# Mutating a minibinder against a DUF3168 domain-containing protein

The target is a DUF3168 domain-containing protein from Staphylococcaceae.

Target sequence: MSNWVSAHEELYNGVFNMVYQSPLKAKVNSVEDGVKKELVTPYIVIGETNVTESVTSTSMREDIAVQMHVYADSKPECRELMKWLKFYTRVKIPMEHYEVEKIRLSNEQMMTDIDQYTAHGVLRLVYTVRHHVLYRNEN

Starting minibinder sequence: MSVEEMREKLREAEENGESLFDVGLETFAELIPMLKKDPDDEEVKEAHKILGAILDELEEEAEAQ

The predicted pose of the binder on its target:
Amino acid sequence: MSNWVSAHEELYNGVFNMVYQSPLKAKVNSVEDGVKKELVTPYIVIGETNVTESVTSTSMREDIAVQMHVYADSKPECRELMKWLKFYTRVKIPMEHYEVEKIRLSNEQMMTDIDQYTAHGVLRLVYTVRHHVLYRNEN
Amino acid sequence: MSVEEMREKLREAEENGESLFDVGLETFAELIPMLKKDPDDEEVKEAHKILGAILDELEEEAEAQ
Repeated sequence: MSNWVSAHEELYNGVFNMVYQSPLKAKVNSVEDGVKKELVTPYIVIGETNVTESVTSTSMREDIAVQMHVYADSKPECRELMKWLKFYTRVKIPMEHYEVEKIRLSNEQMMTDIDQYTAHGVLRLVYTVRHHVLYRNEN
Repeated sequence: MSVEEMREKLREAEENGESLFDVGLETFAELIPMLKKDPDDEEVKEAHKILGAILDELEEEAEAQ
């Protein structure tokens, strides 16, 4: 019985870098991997992953949910940033040992934070990834 | 990936009637791990910079849909 290595770290890093290295980065004050002190709107947080595994005798697949957040100064600004965040992350993220097979939008919603001035968007994408380690991918 | 290789991918997409934004985005995704592997690769850095600017311009077209 081999110990499988989850794709979650490679996928998370790929998603984070896709946003951080994109034109979207120039439209926000920061892109963060978690809540930090004194963040200034607009900013994006690429949050934690949630993993569900499905293993067969011939394959290992994972559904990895990545939850992302946009905090902005207005609802129109938040909607625009959420649209671009979705566009830049709904892509087959290249990985060394895994392949993204499909991507689905699990949740997208918007709310006003408790201070009534900050618009807060939540985007949750689920990536279905297939592991190359269990298959001998000869090329 | 060189700037010329990147531009050729976009030319082929246009010739084939494919979405420049979609092909550009896929190409952009390929460049990122290359930059992570070798941050000083001047060819990849330039391709990434130029493609980022192209995607920024194309965002208005994608929005208009």

The structures and binding outcomes that follow are all computer predictions, not measurements.

## L25M+A29L+I32M

Give me a call on L25M+A29L+I32M: keep, cut, or indifferent? Cut; predicted binding is far worse than for the starting design.

All three positions lie on the binder's second helix. Originally, Leu25 rests against the target's Phe87, Tyr88 and Val91, Ala29 against its Met18, Val91 and Pro94, and Ile32 against its Asn17, Met18 and Gln21. The mutant cannot be placed reliably on the target. Crowding is plausible, but we cannot blame any one mutation.

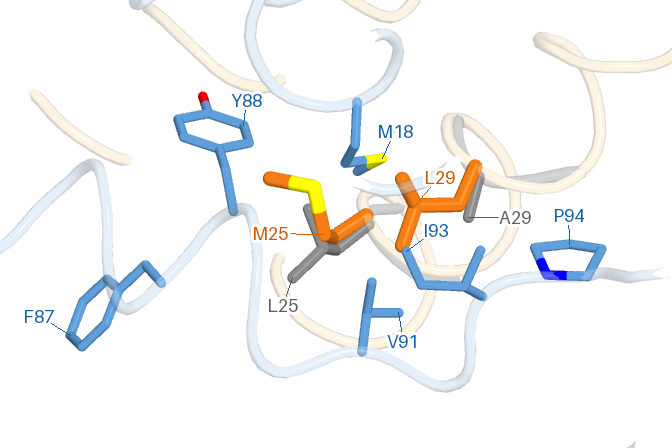
L25M and A29L laid onto the earlier pose near target Met18, Phe87, Tyr88 and Val91, with old side chains gray, new ones orange and target residues blue. Each close-up shows one of several predicted models, with close polar atoms joined by dashes; some don't hold up in repeat predictions, and the text doesn't count them.

## A29I

Is binding to the target worse or better with A29I alone? Far worse, by prediction.

Again, no dependable bound arrangement emerges. The binder's alanine fits just a methyl group against target Met18, Val91 and Pro94. Isoleucine is also hydrophobic, but it is larger and branches next to the backbone, so it probably lacks room. We stay with the starting design.

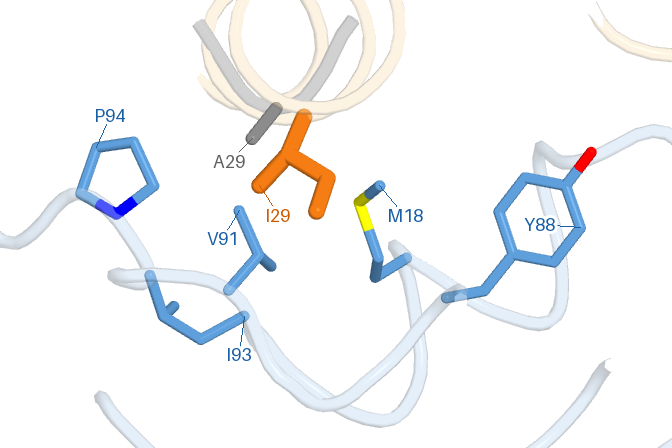
A29I laid onto the earlier pose, beside target Met18, Val91 and Pro94.

## F21W+A29S+A62M

Suppose I claim that F21W+A29S+A62M improves on the starting design. Agree or disagree? Disagree; it is predicted to bind far worse.

On the second helix, tryptophan enlarges Phe21, which lay against target Trp84 and Phe87, and serine brings a hydroxyl into Ala29's nonpolar surroundings. Ala62, on the third helix, had no consistent target contact. Either added bulk or buried polarity could hurt, but without a trustworthy complex or separate mutations, the cause stays open.

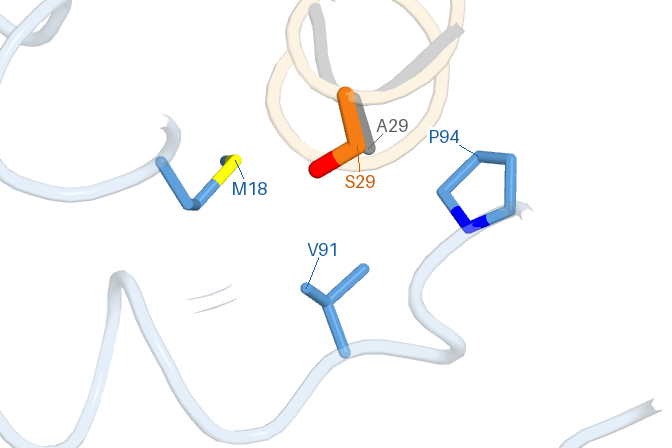
A29S laid onto the earlier pose, with target Met18, Val91 and Pro94.

## E60K

What is your call on E60K: keep, cut, or indifferent? Keep; predicted binding improves greatly, making this the best design so far.

Neither glutamate nor lysine holds a steady target contact at this third-helix position. Elsewhere, binder His48 shifts its hydrogen bond from the backbone of target Gln21 to the side chain, and binder Asp56 loses its salt bridge to target Lys27. These changes hardly explain the gain. Perhaps reversing a charge eases repulsion within this very acidic stretch of the binder.

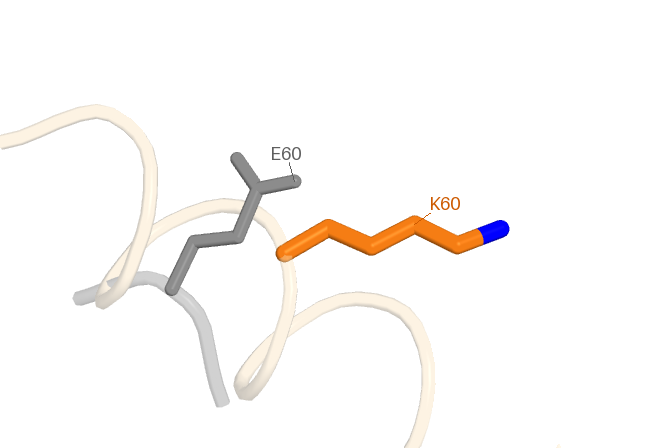
E60K, with no target residue close enough to be drawn.

## E59Y

With Lys60 carried forward, is binding worse or better after E59Y? Worse, the prediction says.

Glu59, on the third helix, forms a salt bridge with target Lys27, hydrogen-bonds to Tyr88, and leans on Trp84 and Tyr88. Tyrosine instead lies against target Lys83, Trp84 and Phe87. Binder Leu55 gains contacts, while Phe21 loses target Trp84 and Leu25 loses target Met18. This particular packing apparently fails to repay what is given up.

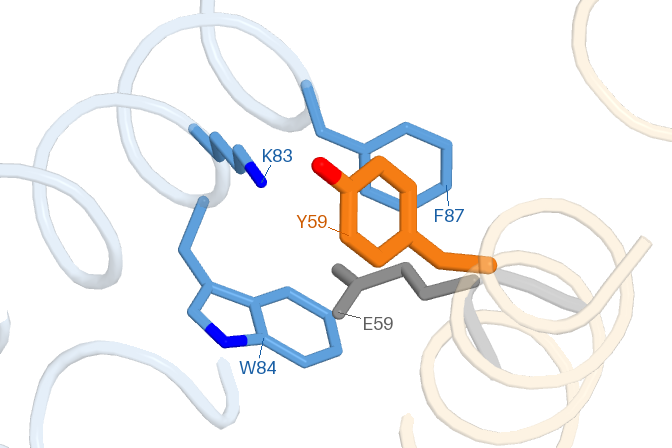
E59Y with the old binder laid onto the new pose, near target Lys83, Trp84 and Phe87.

## E63M

I claim that E63M beats the best design so far. Do you agree? You should disagree; modelled binding is worse.

Near the end of the third helix, Glu63 sits close to the like charge of target Glu80, but also touches and hydrogen-bonds to target Trp84. Methionine removes both the repulsion and the hydrogen bond, leaving only packing on Trp84. In this background, that seems a poor trade.

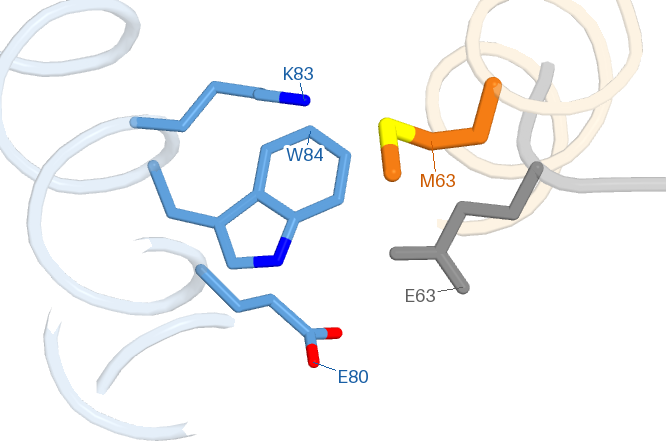
E63M beside target Glu80, Lys83 and Trp84.

## P33F+E59F+E63M

Keep, cut, or indifferent on P33F+E59F+E63M? Keep; computed binding improves, and all three join Lys60 in the best design so far.

On the second helix, Pro33 only grazed target Pro94, whereas phenylalanine spreads across Pro94, Met95 and Glu96. Removing proline may also steady the helix. Binder Phe59 gives up glutamate's polar bonds to lie against target Lys83, Trp84 and Phe87, and Met63 meets target Glu80 and Trp84. Binder Asp56 regains its salt bridge to target Lys27.

Since E63M alone hurt, it is tempting to credit Phe33. But no design isolates it, and positions 59 and 63, a helical turn apart, may influence each other.

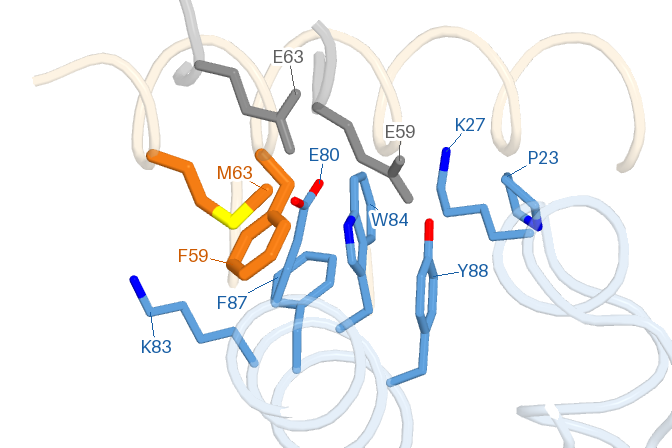
E59F and E63M among target Lys27, Glu80, Lys83, Trp84, Phe87 and Tyr88.

## D56Y

Does D56Y make binding worse or better? Neither; the prediction is essentially unchanged.

Asp56, on the third helix, touches target Pro23 and Trp84 and pairs with Lys27. Tyrosine preserves the packing but gives up the salt bridge, while binder Lys60 no longer sits near the like charge of target Lys27. These effects may cancel, or the bridge may be worth little. Asp56 stays.

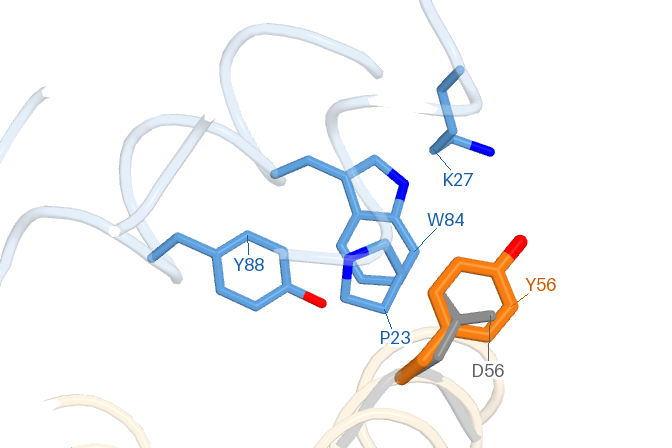
D56Y with target Pro23, Lys27, Trp84 and Tyr88.

## K60M

Here is a claim: K60M makes a better binder than the best design so far. Agree or disagree? Disagree; predicted binding is about equal.

By now, binder Lys60 reaches target Trp84 and lies near the positive charge of target Lys27. Methionine keeps the Trp84 contact without the repulsion. A positive charge thus looks unnecessary here, suggesting that the earlier gain came mainly from removing glutamate. We retain Lys60.

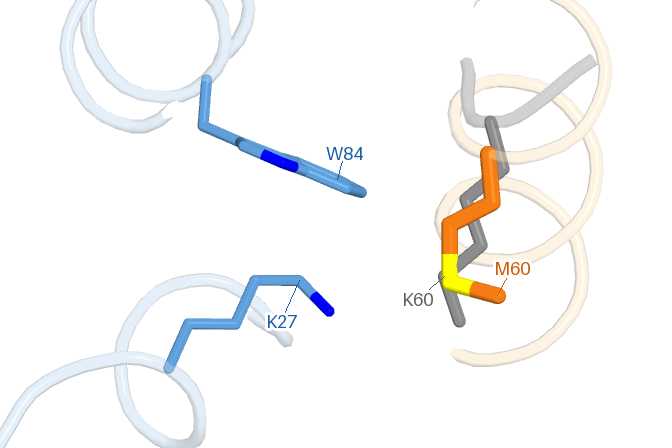
K60M next to target Lys27 and Trp84.

## D56E

Your call on D56E: keep, cut, or indifferent? Indifferent; modelled binding is flat.

Glutamate is longer by a methylene group, yet it reproduces aspartate's packing on target Pro23 and Trp84 and its salt bridge with Lys27. Taken with the tyrosine result, this suggests a tolerant position. We continue with Asp56.

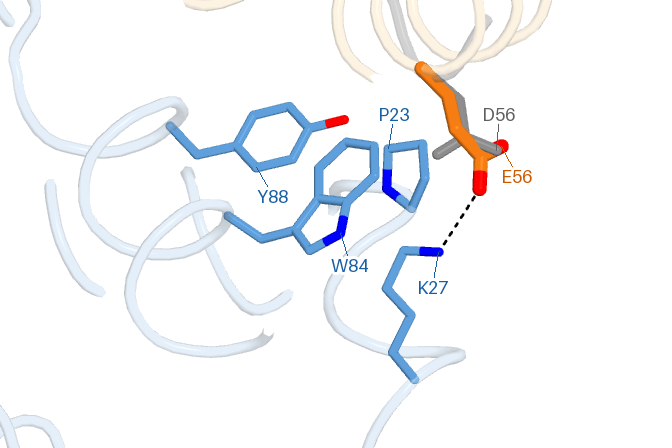
D56E near target Pro23, Lys27, Trp84 and Tyr88.

## F59I

Is binding worse or better with F59I? Better, as predicted, and this becomes the best design so far.

The binder's phenylalanine contacted target Lys83, Trp84 and Phe87. Isoleucine exchanges Lys83 for Tyr88, so its partners are all aromatic, and binder Phe28 recovers a contact with target Gln21. A compact, branched hydrocarbon probably nests among those rings more comfortably than another ring does.

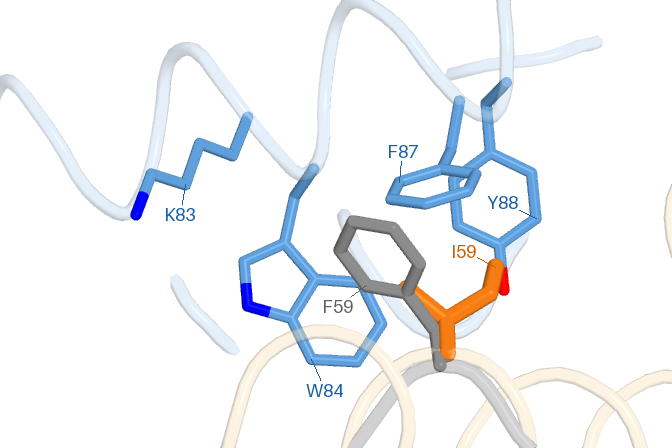
F59I against target Lys83, Trp84, Phe87 and Tyr88.

## M63F

Suppose I say M63F improves on the Ile59 design. Would you agree? Better to disagree; it is expected to bind worse.

Binder Met63 now stretches along target Glu80, Lys83, Trp84 and Phe87. Phenylalanine retains only Lys83 and Trp84, and binder Phe28 loses touch with target Met18 and Gln21. A flexible chain may follow this surface where a rigid ring nudges the binder out of position.

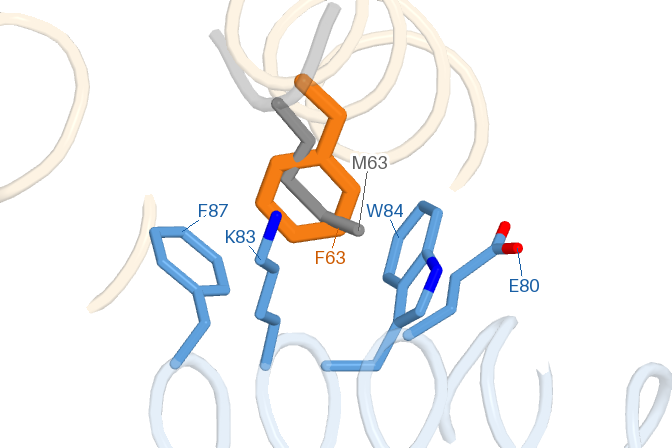
M63F alongside target Glu80, Lys83, Trp84 and Phe87.

## L25W+F28S+K60Y

Make the call on L25W+F28S+K60Y: keep, cut, or indifferent? Cut; predicted binding falls sharply.

Tryptophan adds bulk where binder Leu25 met target Phe87, Tyr88 and Val91. Serine removes the Phe28 ring that spanned target Met18, Gln21, Ser22 and Tyr88, and tyrosine replaces Lys60 beside target Trp84. The resulting complex is too uncertain to read contacts from. Disrupted second-helix packing is a reasonable suspicion, though the three effects cannot be separated.

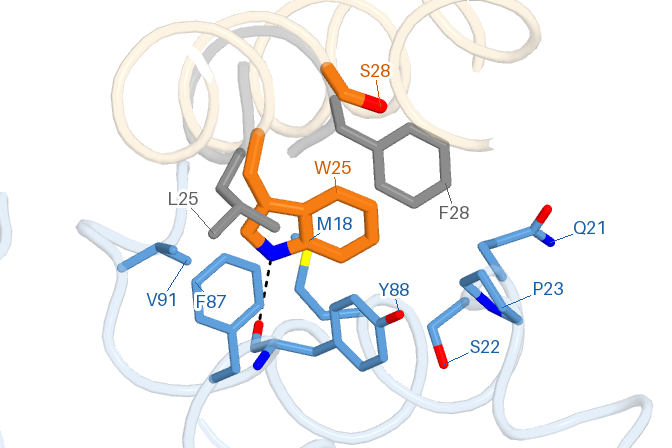
L25W and F28S with target Met18, Gln21, Ser22, Phe87, Tyr88 and Val91.

## E30D

Will binding be worse or better with E30D? Neither; computed binding stays about the same.

Glu30, on the second helix, merely brushes target Pro94, and aspartate does likewise. Shortening a peripheral side chain while preserving its charge presumably changes little that the target can sense. Glu30 remains.

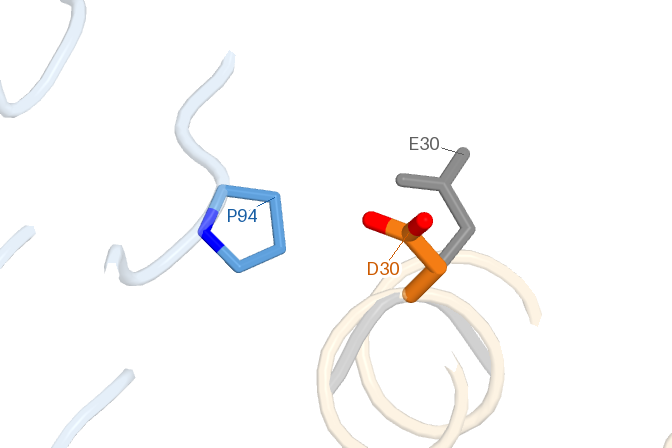
E30D beside target Pro94.

## R7E

My claim is that R7E outperforms the best design so far. Agree or disagree? Disagree; the two are predicted to bind about equally.

Position 7 lies on the binder's first helix, where neither arginine nor glutamate makes lasting contact with the target. Unlike position 60, it appears to sit where charge matters little, and we leave Arg7 in place.

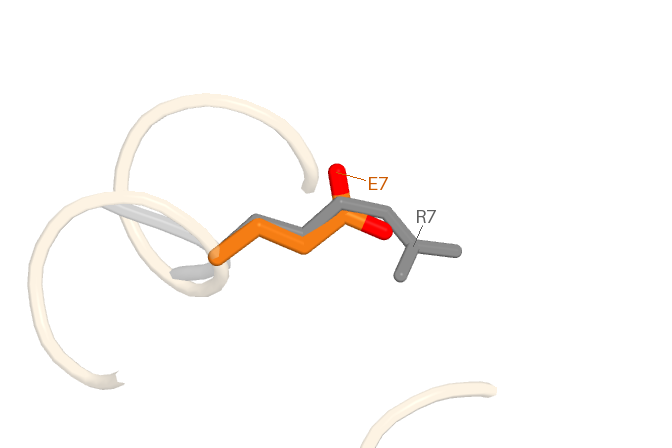
R7E, with no target residue near enough to show.

## F28I+I32M+F33I

Would you keep F28I+I32M+F33I, cut it, or call it indifferent? Cut it; modelled binding is far worse.

Along the second helix, Phe28 and Ile32 shared target Met18 and Gln21, while Phe33 covered the target loop from Pro94 to Glu96. With both rings replaced by smaller side chains and Ile32 by a flexible one, the binder finds no convincing placement. Lost shape complementarity is a likely reason, although no individual mutation is shown to be responsible.

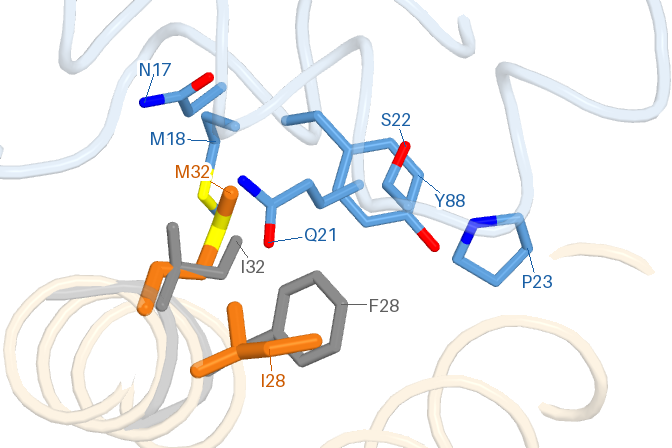
F28I and I32M laid onto the earlier pose, near target Asn17, Met18, Gln21, Ser22 and Tyr88.

## M63E

Is binding worse or better with M63E, which restores the starting residue? Worse, according to the prediction, so Met63 stays.

Glutamate forms a salt bridge with target Lys83, but faces the like charge of Glu80 and gives up methionine's packing on Trp84 and Phe87. Binder Phe28 also loses target Met18, and Lys60 loses target Trp84.

Why was glutamate favored earlier? It then hydrogen-bonded to Trp84, and methionine touched only that residue. Methionine's value seems to depend on whether the surrounding design lets it pack broadly.

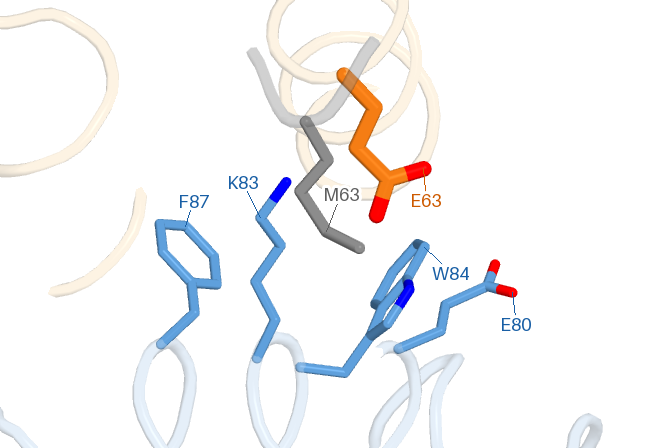
M63E among target Glu80, Lys83, Trp84 and Phe87.

## What does this target want from a binder?

The best design overall carries P33F+E59I+E60K+E63M and is predicted to bind far better than the start.

Its sequence: MSVEEMREKLREAEENGESLFDVGLETFAELIFMLKKDPDDEEVKEAHKILGAILDELIKEAMAQ

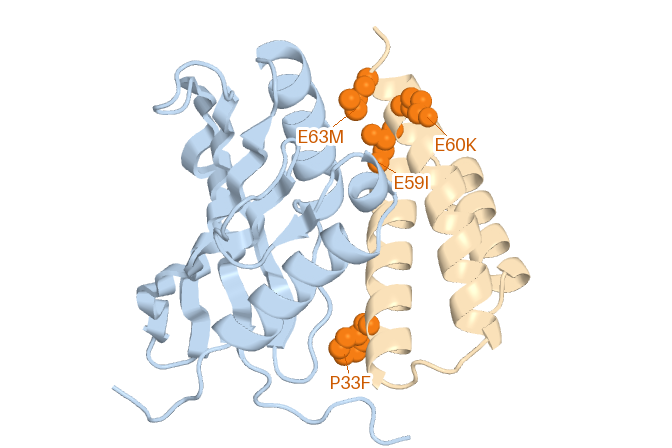
The whole final complex, with the target pale blue, the binder pale orange and side chains that differ from the start as orange spheres.

The predictions favor a closely fitted hydrophobic face on the binder's second helix. Phe21 and Leu25 meet target Phe87, Phe28 and Ile32 cover target Met18 and Gln21, and Phe33 lies over the target's Pro94 loop, where binder Lys37 pairs with target Glu96. Position 29 appears to need a small side chain, with alanine preferred. Evidence for the other preferences on this helix comes only from contacts and combined mutations.

On the third helix, they favor a compact, branched isoleucine at 59 among target Trp84, Phe87 and Tyr88 and, in that setting, a flexible methionine at 63. Lysine and methionine serve about equally at 60. Binder His48 hydrogen-bonds to target Gln21 but is never varied, while Asp56's salt bridge appears dispensable.

They argue against crowding position 29, reshaping several second-helix contacts at once, leaving glutamate at 60, choosing a ring over isoleucine at 59, or replacing a well-packed Met63 with phenylalanine or glutamate. On this surface, predicted binding seems to reward a hydrophobic side chain's fit more than its size.